The target was an H-NS histone family protein from Pseudomonadota, one of a group of proteins that organize bacterial DNA.

Target sequence: MASTLADINSQIQKNEEHIAQLRKQAEELRNHERAGVIDDVRKKIAEYGLTASDLKLSAGGRGSNTPSKRSVSAAPAKAAAKYRSESGETWSGGRGRKPRWVTEALAAGKSLSDFEIK

Its site combined an arginine-bearing helical stretch, a hydrophobic patch and long loops rich in basic residues. The binder was a three-helix minibinder of 94 residues.

Starting binder sequence: SLIDELFSLDREFNEMYDMLEALDRQMGGKSKKIKRLMYEAQDASQFIYDIIDAAENGEISDYAVALNIEELKKEADEMMIEVVTIETILEQAQ

Here is the predicted structure of the unmutated complex.
């Protein structure tokens, strides 16, 4: 039987390396396809003279008025939200970029204590 | 690793947010479409950190993390195309 613990661990390592290679290849393809679409979009904008009105930049945006469309099925952050906006949006106060509503409120001179959830 | 991919995606959304913020200033803060895209970038970043927290706490499987990463990549690519489209149009208007 070729199934020693060392053999199995070696097979696991080789499979993890193969997965890493496939992920790198997938990322390269993603970047290549995106760059091609972007280049084509730039050319078509220049060719047709597209304007802000053609994109309806002032008429609203894509998507619904729903503040968030996602849930993380096992994420504890929902239960750990520390701040809530007047629109019902929440933020855990965690690392990373502050939510837009937080950044705008601070720019308007409000403080995070104004939005703190008790 | 999956966590490294999540941090990379968070950087992508933060970079797009910064680009959108600059584009919104060029429009005098009057584009509802740009503001909605900025909200979507922030929402994606918050979702990424929720996943990271869940993964570090063992509350989400690697398989579920990988599925969310794939959806987030699609969202990031679609958003970048929209950001560049807006950027290109505003550059031509100058």
């Amino acid at each position: 039987m070729a199934s020693t613990l060392a053999d199995i661990n070696s097979q696991i390592q080789k499979n993890e390396e193969h997965i890493a290679q496939l992920r790198k290849q997938a990322e390269e393809l993603r970047n290549h396809e995106r760059a091609g679409v972007i280049d084509d979009v730039r050319k078509k904008i220049a060719e047709y003279g597209l304007t802000a009105s053609d994109l309806k930049l002032s008429a609203g945006g894509r998507g619904s008025n729903t503040p968030s469309k996602r849930s993380v099925s096992a994420a504890p952050a929902k239960a750990a939200a520390k701040y809530r906006s007047e629109s019902g949006e929440t933020w855990s106060g965690g690392r990373g970029r502050k939510p837009r509503w937080v950044t705008e409120a601070l720019a308007a001179g409000k403080s995070l204590s104004d939005f703190e959830i008790k | 690793s999956l966590i490294d991919e999540l941090f990379s995606l968070d950087r992508e959304f933060n970079e797009m947010y910064d680009m959108l913020e600059a584009l919104d200033r060029q429009m005098g803060g009057k584009s509802k479409k740009i503001k909605r895209l900025m909200y979507e970038a922030q929402d994606a970043s918050q979702f990424i950190y929720d996943i990271i927290d869940a993964a570090e706490n063992g509350e989400i499987s690697d398989y579920a993390v990988a599925l969310n990463i794939e959806e987030l990549k699609k969202e990031a690519d679609e958003m970048m195309i929209e950001v560049v489209t807006i950027e290109t149009i505003l550059e031509q208007a100058q």

All structures and effects on binding described here were computed, and none was tested experimentally. Each design was compared with the parent sequence, the best obtained up to that point. Substitutions always refer to the binder.

## Design 1: Y39R

Y39, in the binder's second helix, rested against target P67. In summary, Y39R was a predicted neutral change and was not kept. The arginine only grazed target E89, and binder D43 lost its salt bridge to target R70, while binder T88 gained a hydrogen bond to target R42. These changes may have balanced.

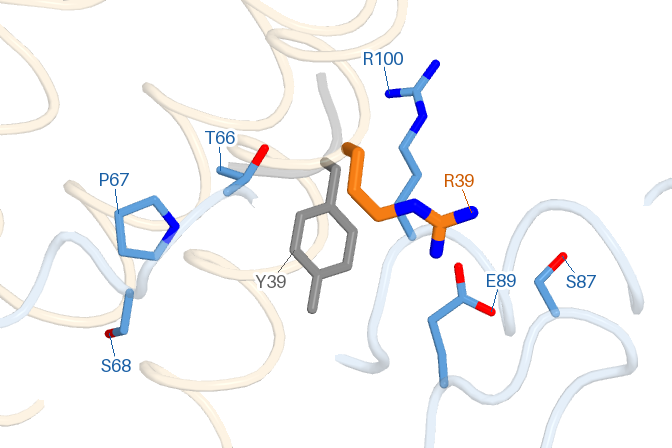
Y39R is shown near target P67 and E89, with the old side chain gray, the new one orange and target residues blue. Here and below, any dashes link polar atoms that lie close in one sampled model; the text counts only contacts that most of the models share.

## Design 2: Y17R

Y17, in the first helix, lay against target R100. The arginine variant was probably an equivalent binder, according to the models, and the parent sequence stood. R17 brought a positive charge close to target R100, but exposed, flexible side chains may tolerate such repulsion.

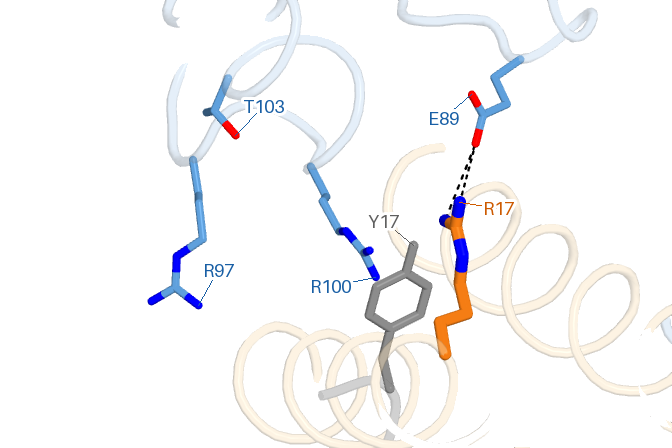
Y17R is shown near target R97 and R100.

## Design 3: Q46L

Q46, in the second helix, touched target T90 and hydrogen-bonded to its backbone. In silico, Q46L left affinity essentially unaltered, and it was not retained. Leucine, whose side chain cannot form hydrogen bonds, merely brushed target A79, suggesting that the original bond contributed little.

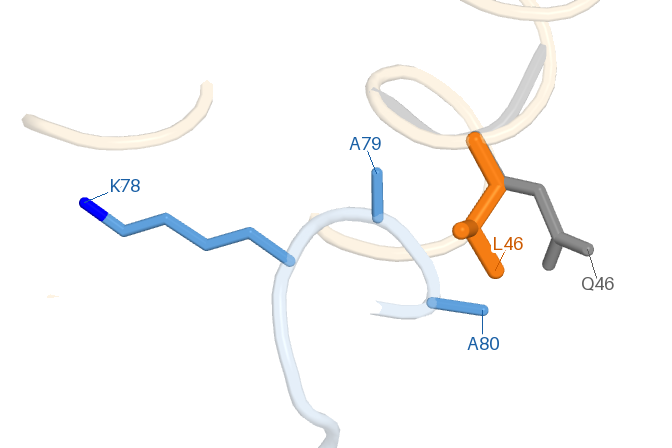
Q46L is shown near target K78, A79 and A80, with the old binder laid onto the new pose.

## Design 4: Y49F, E59L, I89E

Y49 had no stable target contact, and loop residue E59 grazed target P76. I89, in the third helix, sat among target I45, L50, T51, A52 and L55. With these substitutions, predicted binding fell sharply, and the design was rejected. No reliable pose emerged. The cost of burying a carboxylate in a hydrophobic patch makes I89E a likely cause, although it was not tested alone.

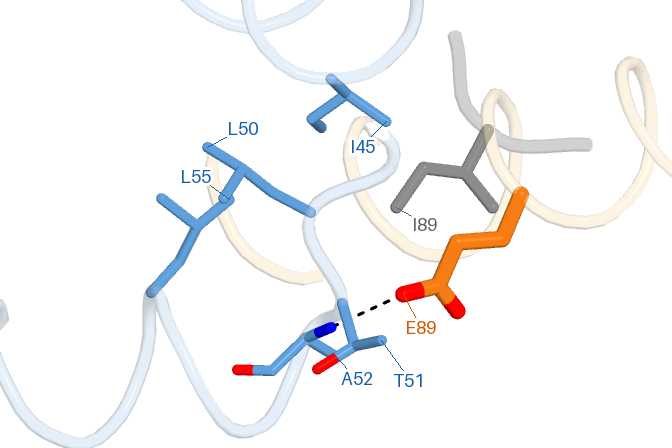
I89E is shown with target I45, L50, T51, A52 and L55.

## Design 5: D18N, K33N, A54G, E82N

In the second helix, K33 touched target L57 and A54 touched target P76; D18 and E82 had no persistent partners. The predicted consequence was weakened binding, so the parent sequence remained. The complex could not be modeled confidently. Glycine and asparagine favor helices poorly and may have loosened the fold.

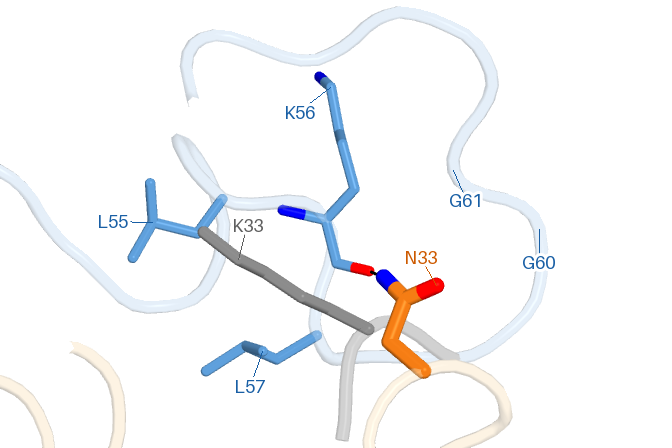
K33N is shown near target K56, L57 and G60.

## Design 6: Q46F, D53Y, V84Y, E87Y

Q46 hydrogen-bonded to the target T90 backbone, and D53 had no stable contact. In the third helix, V84 fitted against target I38 and R42, while E87 grazed that arginine. Together, the substitutions were a large predicted setback and were discarded. No dependable pose was found. Tyrosine may have been too bulky for the space V84 occupied, but any of the new rings could have contributed.

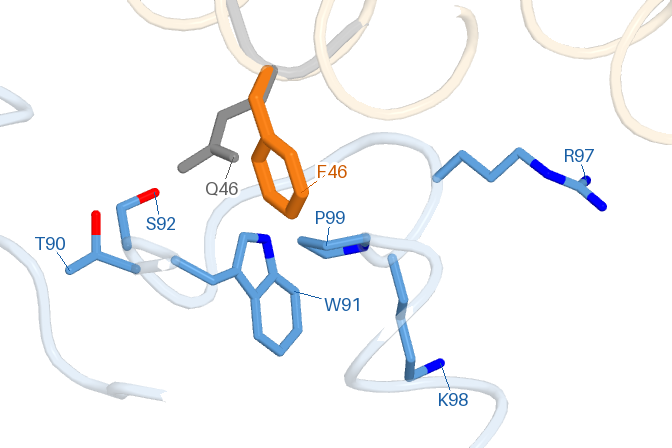
Q46F is shown near target T90, W91 and S92, with the variant laid onto the earlier design's pose.

## Design 7: E5Q, E12Y, Q42R, D53E

In the first helix, E5 formed a salt bridge with target R23, and E12 paired with target R30 and R34 while lying near target E27. Q42 and D53 lacked steady contacts. The models indicated a much poorer binder, which was not kept, and its placement was uncertain. Removing two acids and adding an arginine plausibly spoiled the charge match with this basic surface.

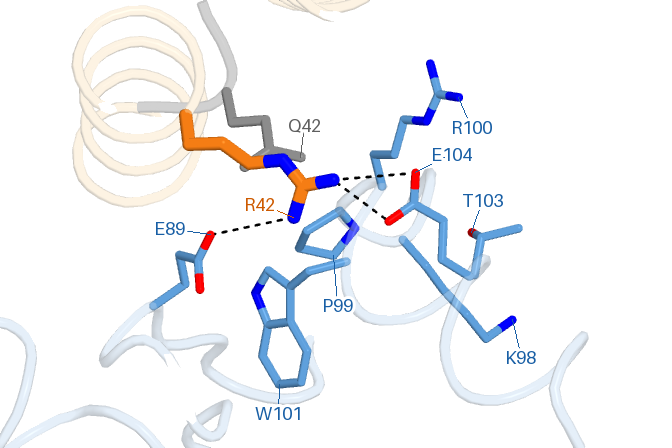
Q42R is shown near target K98, P99 and R100.

## Design 8: F7Y, N68I, I89V

F7, in the first helix, and N68, in the third, had no lasting target contacts; I89 occupied the hydrophobic patch. In silico, these substitutions raised affinity, and the design became the parent sequence.

I68 now lay against target V72 and A75, whereas Y7 only skimmed target R95. V89 kept its place in the patch but no longer reached target L50. Binder N14 gained a hydrogen bond to target R97, and binder D24 and M38 engaged target R100, although the salt bridge from binder E12 to target R34 and the hydrogen bond from binder Q46 to target T90 disappeared. New nonpolar contact at position 68 is a plausible explanation, but the three effects were not separated.

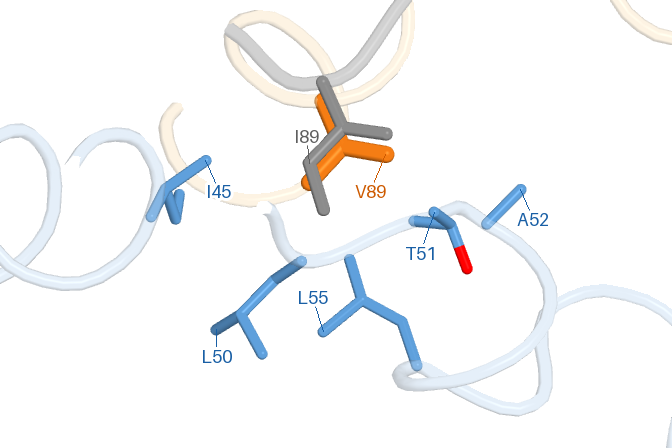
I89V is shown with target I45, L50, T51, A52 and L55.

## Design 9: T85I

T85, in the third helix, touched target V41 and L55. With isoleucine there, predicted binding stayed about level, and the substitution was not adopted. I85 also reached target I45, and binder E12 regained target R34, but binder K33 lost a backbone hydrogen bond to target L57. Apparently either β-branched side chain suited this position.

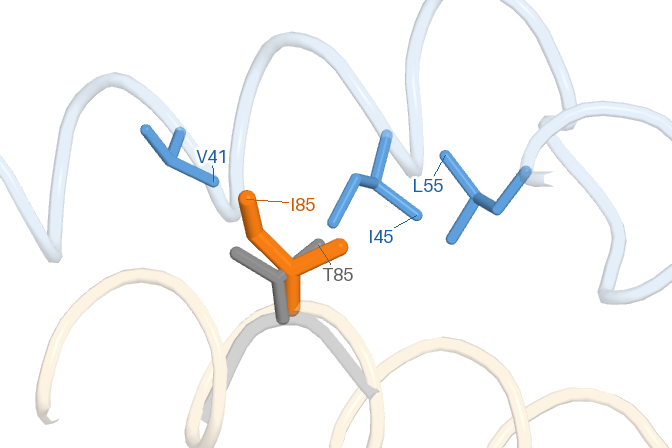
T85I is shown with target V41, I45 and L55.

## Design 10: M27L, K33Y, Q42V, D43S

M27 and K33 both touched target L57, K33 also through a backbone hydrogen bond. Q42 now lay along target R97, K98 and P99, hydrogen-bonding to the R97 backbone, and D43 formed salt bridges with target R70 and K78. The expected consequence was greatly weakened binding, and the design was dropped. No trustworthy pose remained. Valine cannot reproduce glutamine's side-chain hydrogen bond, nor serine a salt bridge, so several losses may have accumulated.

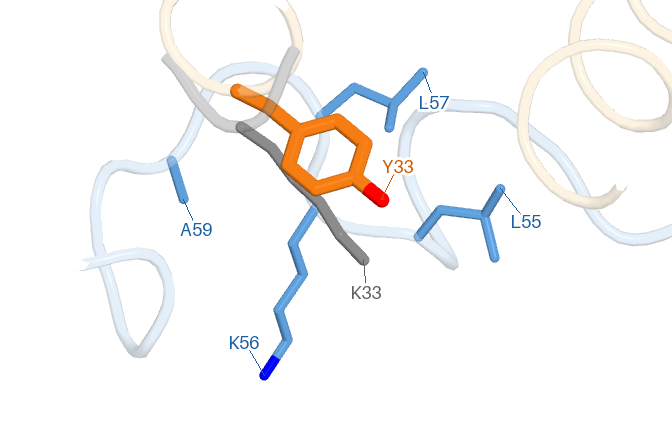
K33Y is shown near target K56 and L57, with the variant laid onto the earlier design's pose.

## Design 11: D43E, I86V, V89I

D43 paired with target R70 and K78. In the third helix, I86 touched target L57 and V89 sat in the hydrophobic patch. The combination was a predicted setback and was not kept.

E43 retained only target K78, and I89 regained target L50. The shorter V86 lost target L57, as did binder M27, and the backbone bond from binder K33 to that leucine also vanished. Poorer packing around target L57 may therefore explain the decline.

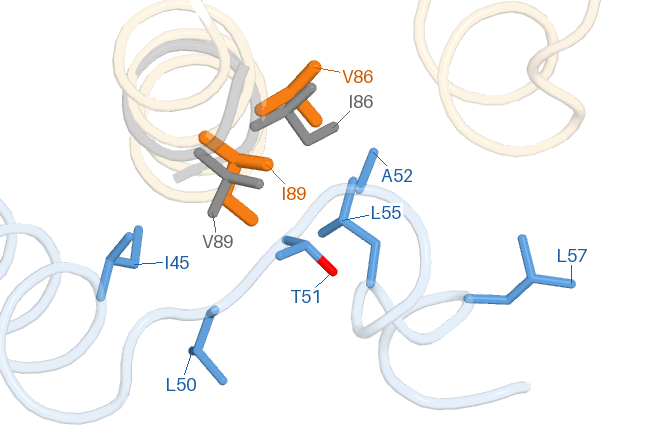
V89I and I86V are shown with target I45, L50, T51, A52, L55 and L57.

## Design 12: D43E

Here D43, the partner of target R70 and K78, was changed alone. The variant was modeled as a comparable binder, leaving the parent sequence in place. E43 again kept only the salt bridge to target K78, while binder E12 regained target R34. This tolerance suggested that the decline in design 11 involved I86V, V89I or both.

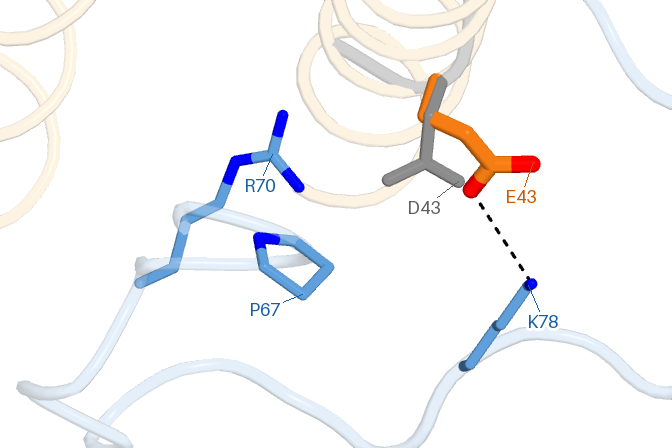
D43E is shown near target P67, R70 and K78.

## Design 13: L2F

L2, at the start of the first helix, lightly touched target R23. In silico, L2F did not appreciably alter affinity, and it was set aside. Phenylalanine found no stable partner, consistent with a peripheral position. The salt bridge from binder E12 to target R34 returned again; having appeared in several unrelated designs, it probably reflected variation between models.

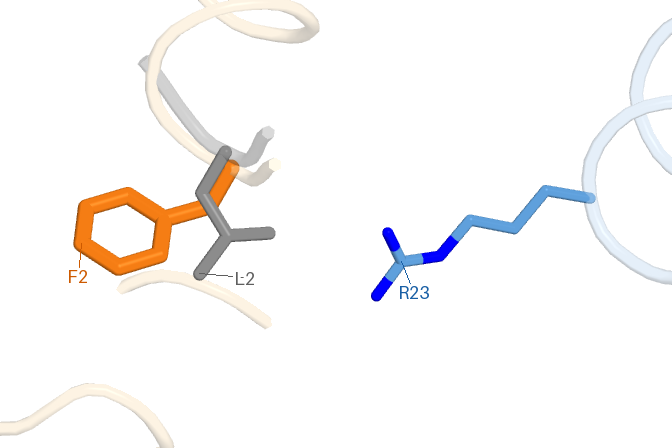
L2F is shown near target R23.

## Design 14: K33N

K33 touched target L57 and shared a backbone hydrogen bond with it. With K33N alone, computed binding held steady, and the parent sequence was retained. N33 still touched the leucine, though without the hydrogen bond. Lysine thus seemed dispensable, and K33N alone was unlikely to explain design 5, although that design had a different parent sequence.

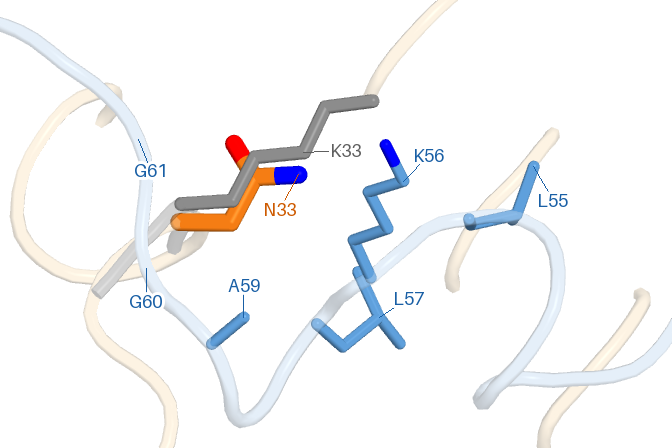
K33N is shown near target K56, L57 and A59.

## Design 15: E21D

E21, in the first helix, made only glancing contact with target R97 and R100. The predicted consequence of E21D was strengthened binding, and it entered the parent sequence.

D21 formed a salt bridge with target R100. Binder Y17 gained a hydrogen bond to that residue's backbone, and binder R25 paired with target E104, despite also approaching the positive R100. Binder Q42 lost contact with target K98. Since aspartate and glutamate carry the same charge, the shorter side chain probably positioned its carboxylate better.

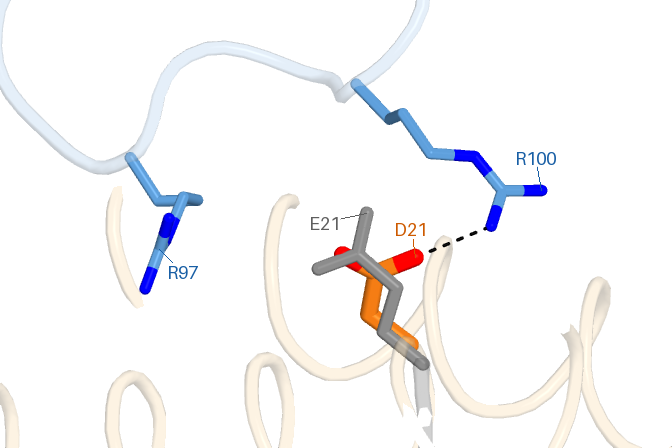
E21D is shown with target R97 and R100.

## Design 16: D18L, K30H, E71A, Q92E

D18 now formed a salt bridge with target R97, and E71, in the third helix, hydrogen-bonded to the side chain and backbone of target S71. Loop residue K30 grazed target S58, and Q92 grazed target I45 and A46. Overall, this was a severe predicted setback, and it was rejected. The models settled on no reliable arrangement. Removing the polar groups of D18 and E71 may have been responsible, though neither substitution was isolated.

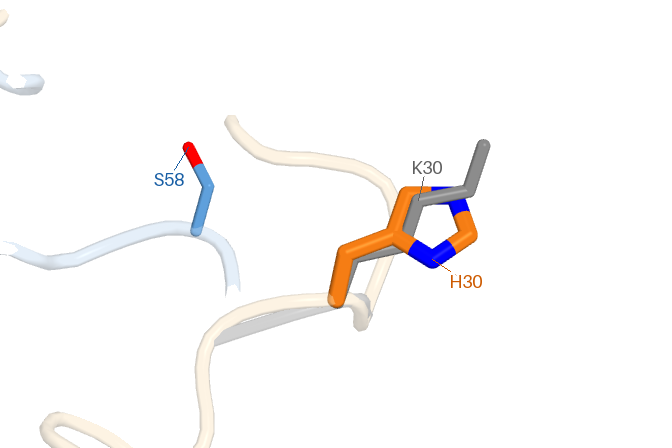
K30H is shown near target S58, with the variant laid onto the earlier design's pose.

## Design 17: K32S, I51T, A64D, T85I

In the second helix, K32 brushed target L57, S58 and G60, and I51 lay against target A75 and P76. In the third, A64 grazed target V72 and A74, and T85 now touched target V41, I45 and L55. The models pointed to a better binder, which became the parent sequence.

S32 hydrogen-bonded to the target G61 backbone, D64 settled against target V72 and A74, and I85 kept the same neighbors. T51 only skimmed target P76, but binder F47 and D50 gained contact with that proline. Binder N14 lost a backbone hydrogen bond to target R97, and binder S31 packed less against target L57. A closer fit to the target's loops may explain the gain. T85I had been neutral earlier, and no single substitution could be credited.

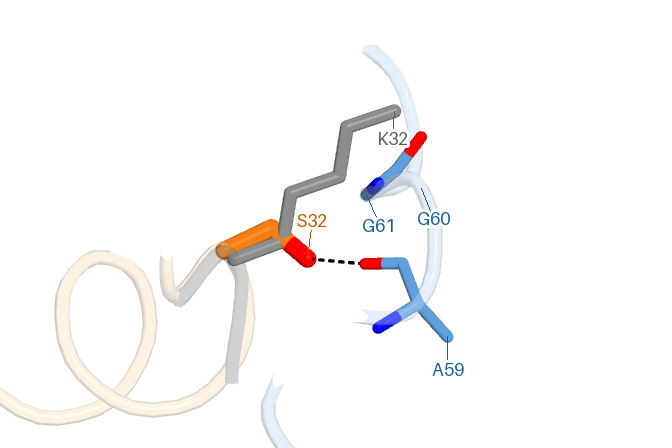
K32S is shown with target A59, G60 and G61.

## The resulting binder

Design 17 was the best overall, carrying F7Y, E21D, K32S, I51T, A64D, N68I, T85I and I89V. Its interface was modeled confidently, and its predicted binding far exceeded that of the starting binder.

Final binder sequence: SLIDELYSLDREFNEMYDMLDALDRQMGGKSSKIKRLMYEAQDASQFIYDTIDAAENGEISDYDVALIIEELKKEADEMMIEVVIIETVLEQAQ

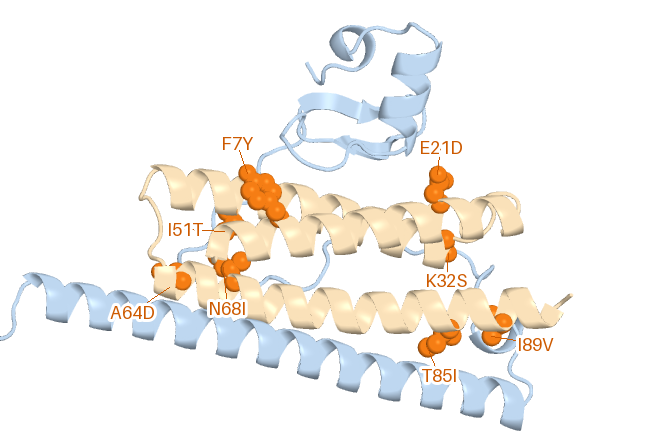
The final complex is shown with the target pale blue, the binder pale orange and side chains that differ from the start as orange spheres.

## What the predictions favored

The predictions favored compact nonpolar side chains along the binder's third helix: I81, V84, I85 and V89 against target V37, I38, V41, I45 and L55. Threonine also served at position 85. Binder I86 and M27 covered target L57, and binder I68 met target V72 and A75.

Around these, the models favored acids facing the target's basic residues: E5 with target R23, E12 and D77 with target R30 and R34, D43 with target R70 and K78, and D18 with target R97. The clearest single gain came from aspartate at binder position 21, facing target R100. Polar side chains at binder positions 32, 42 and 71 supplied hydrogen bonds to the target's loop backbone.

The predictions argued against charge at binder position 89, a bulky ring at 84, shortening I86, and removing several salt bridges or hydrogen bonds at once. Each of these cautions rested on combined substitutions and so remained an inference.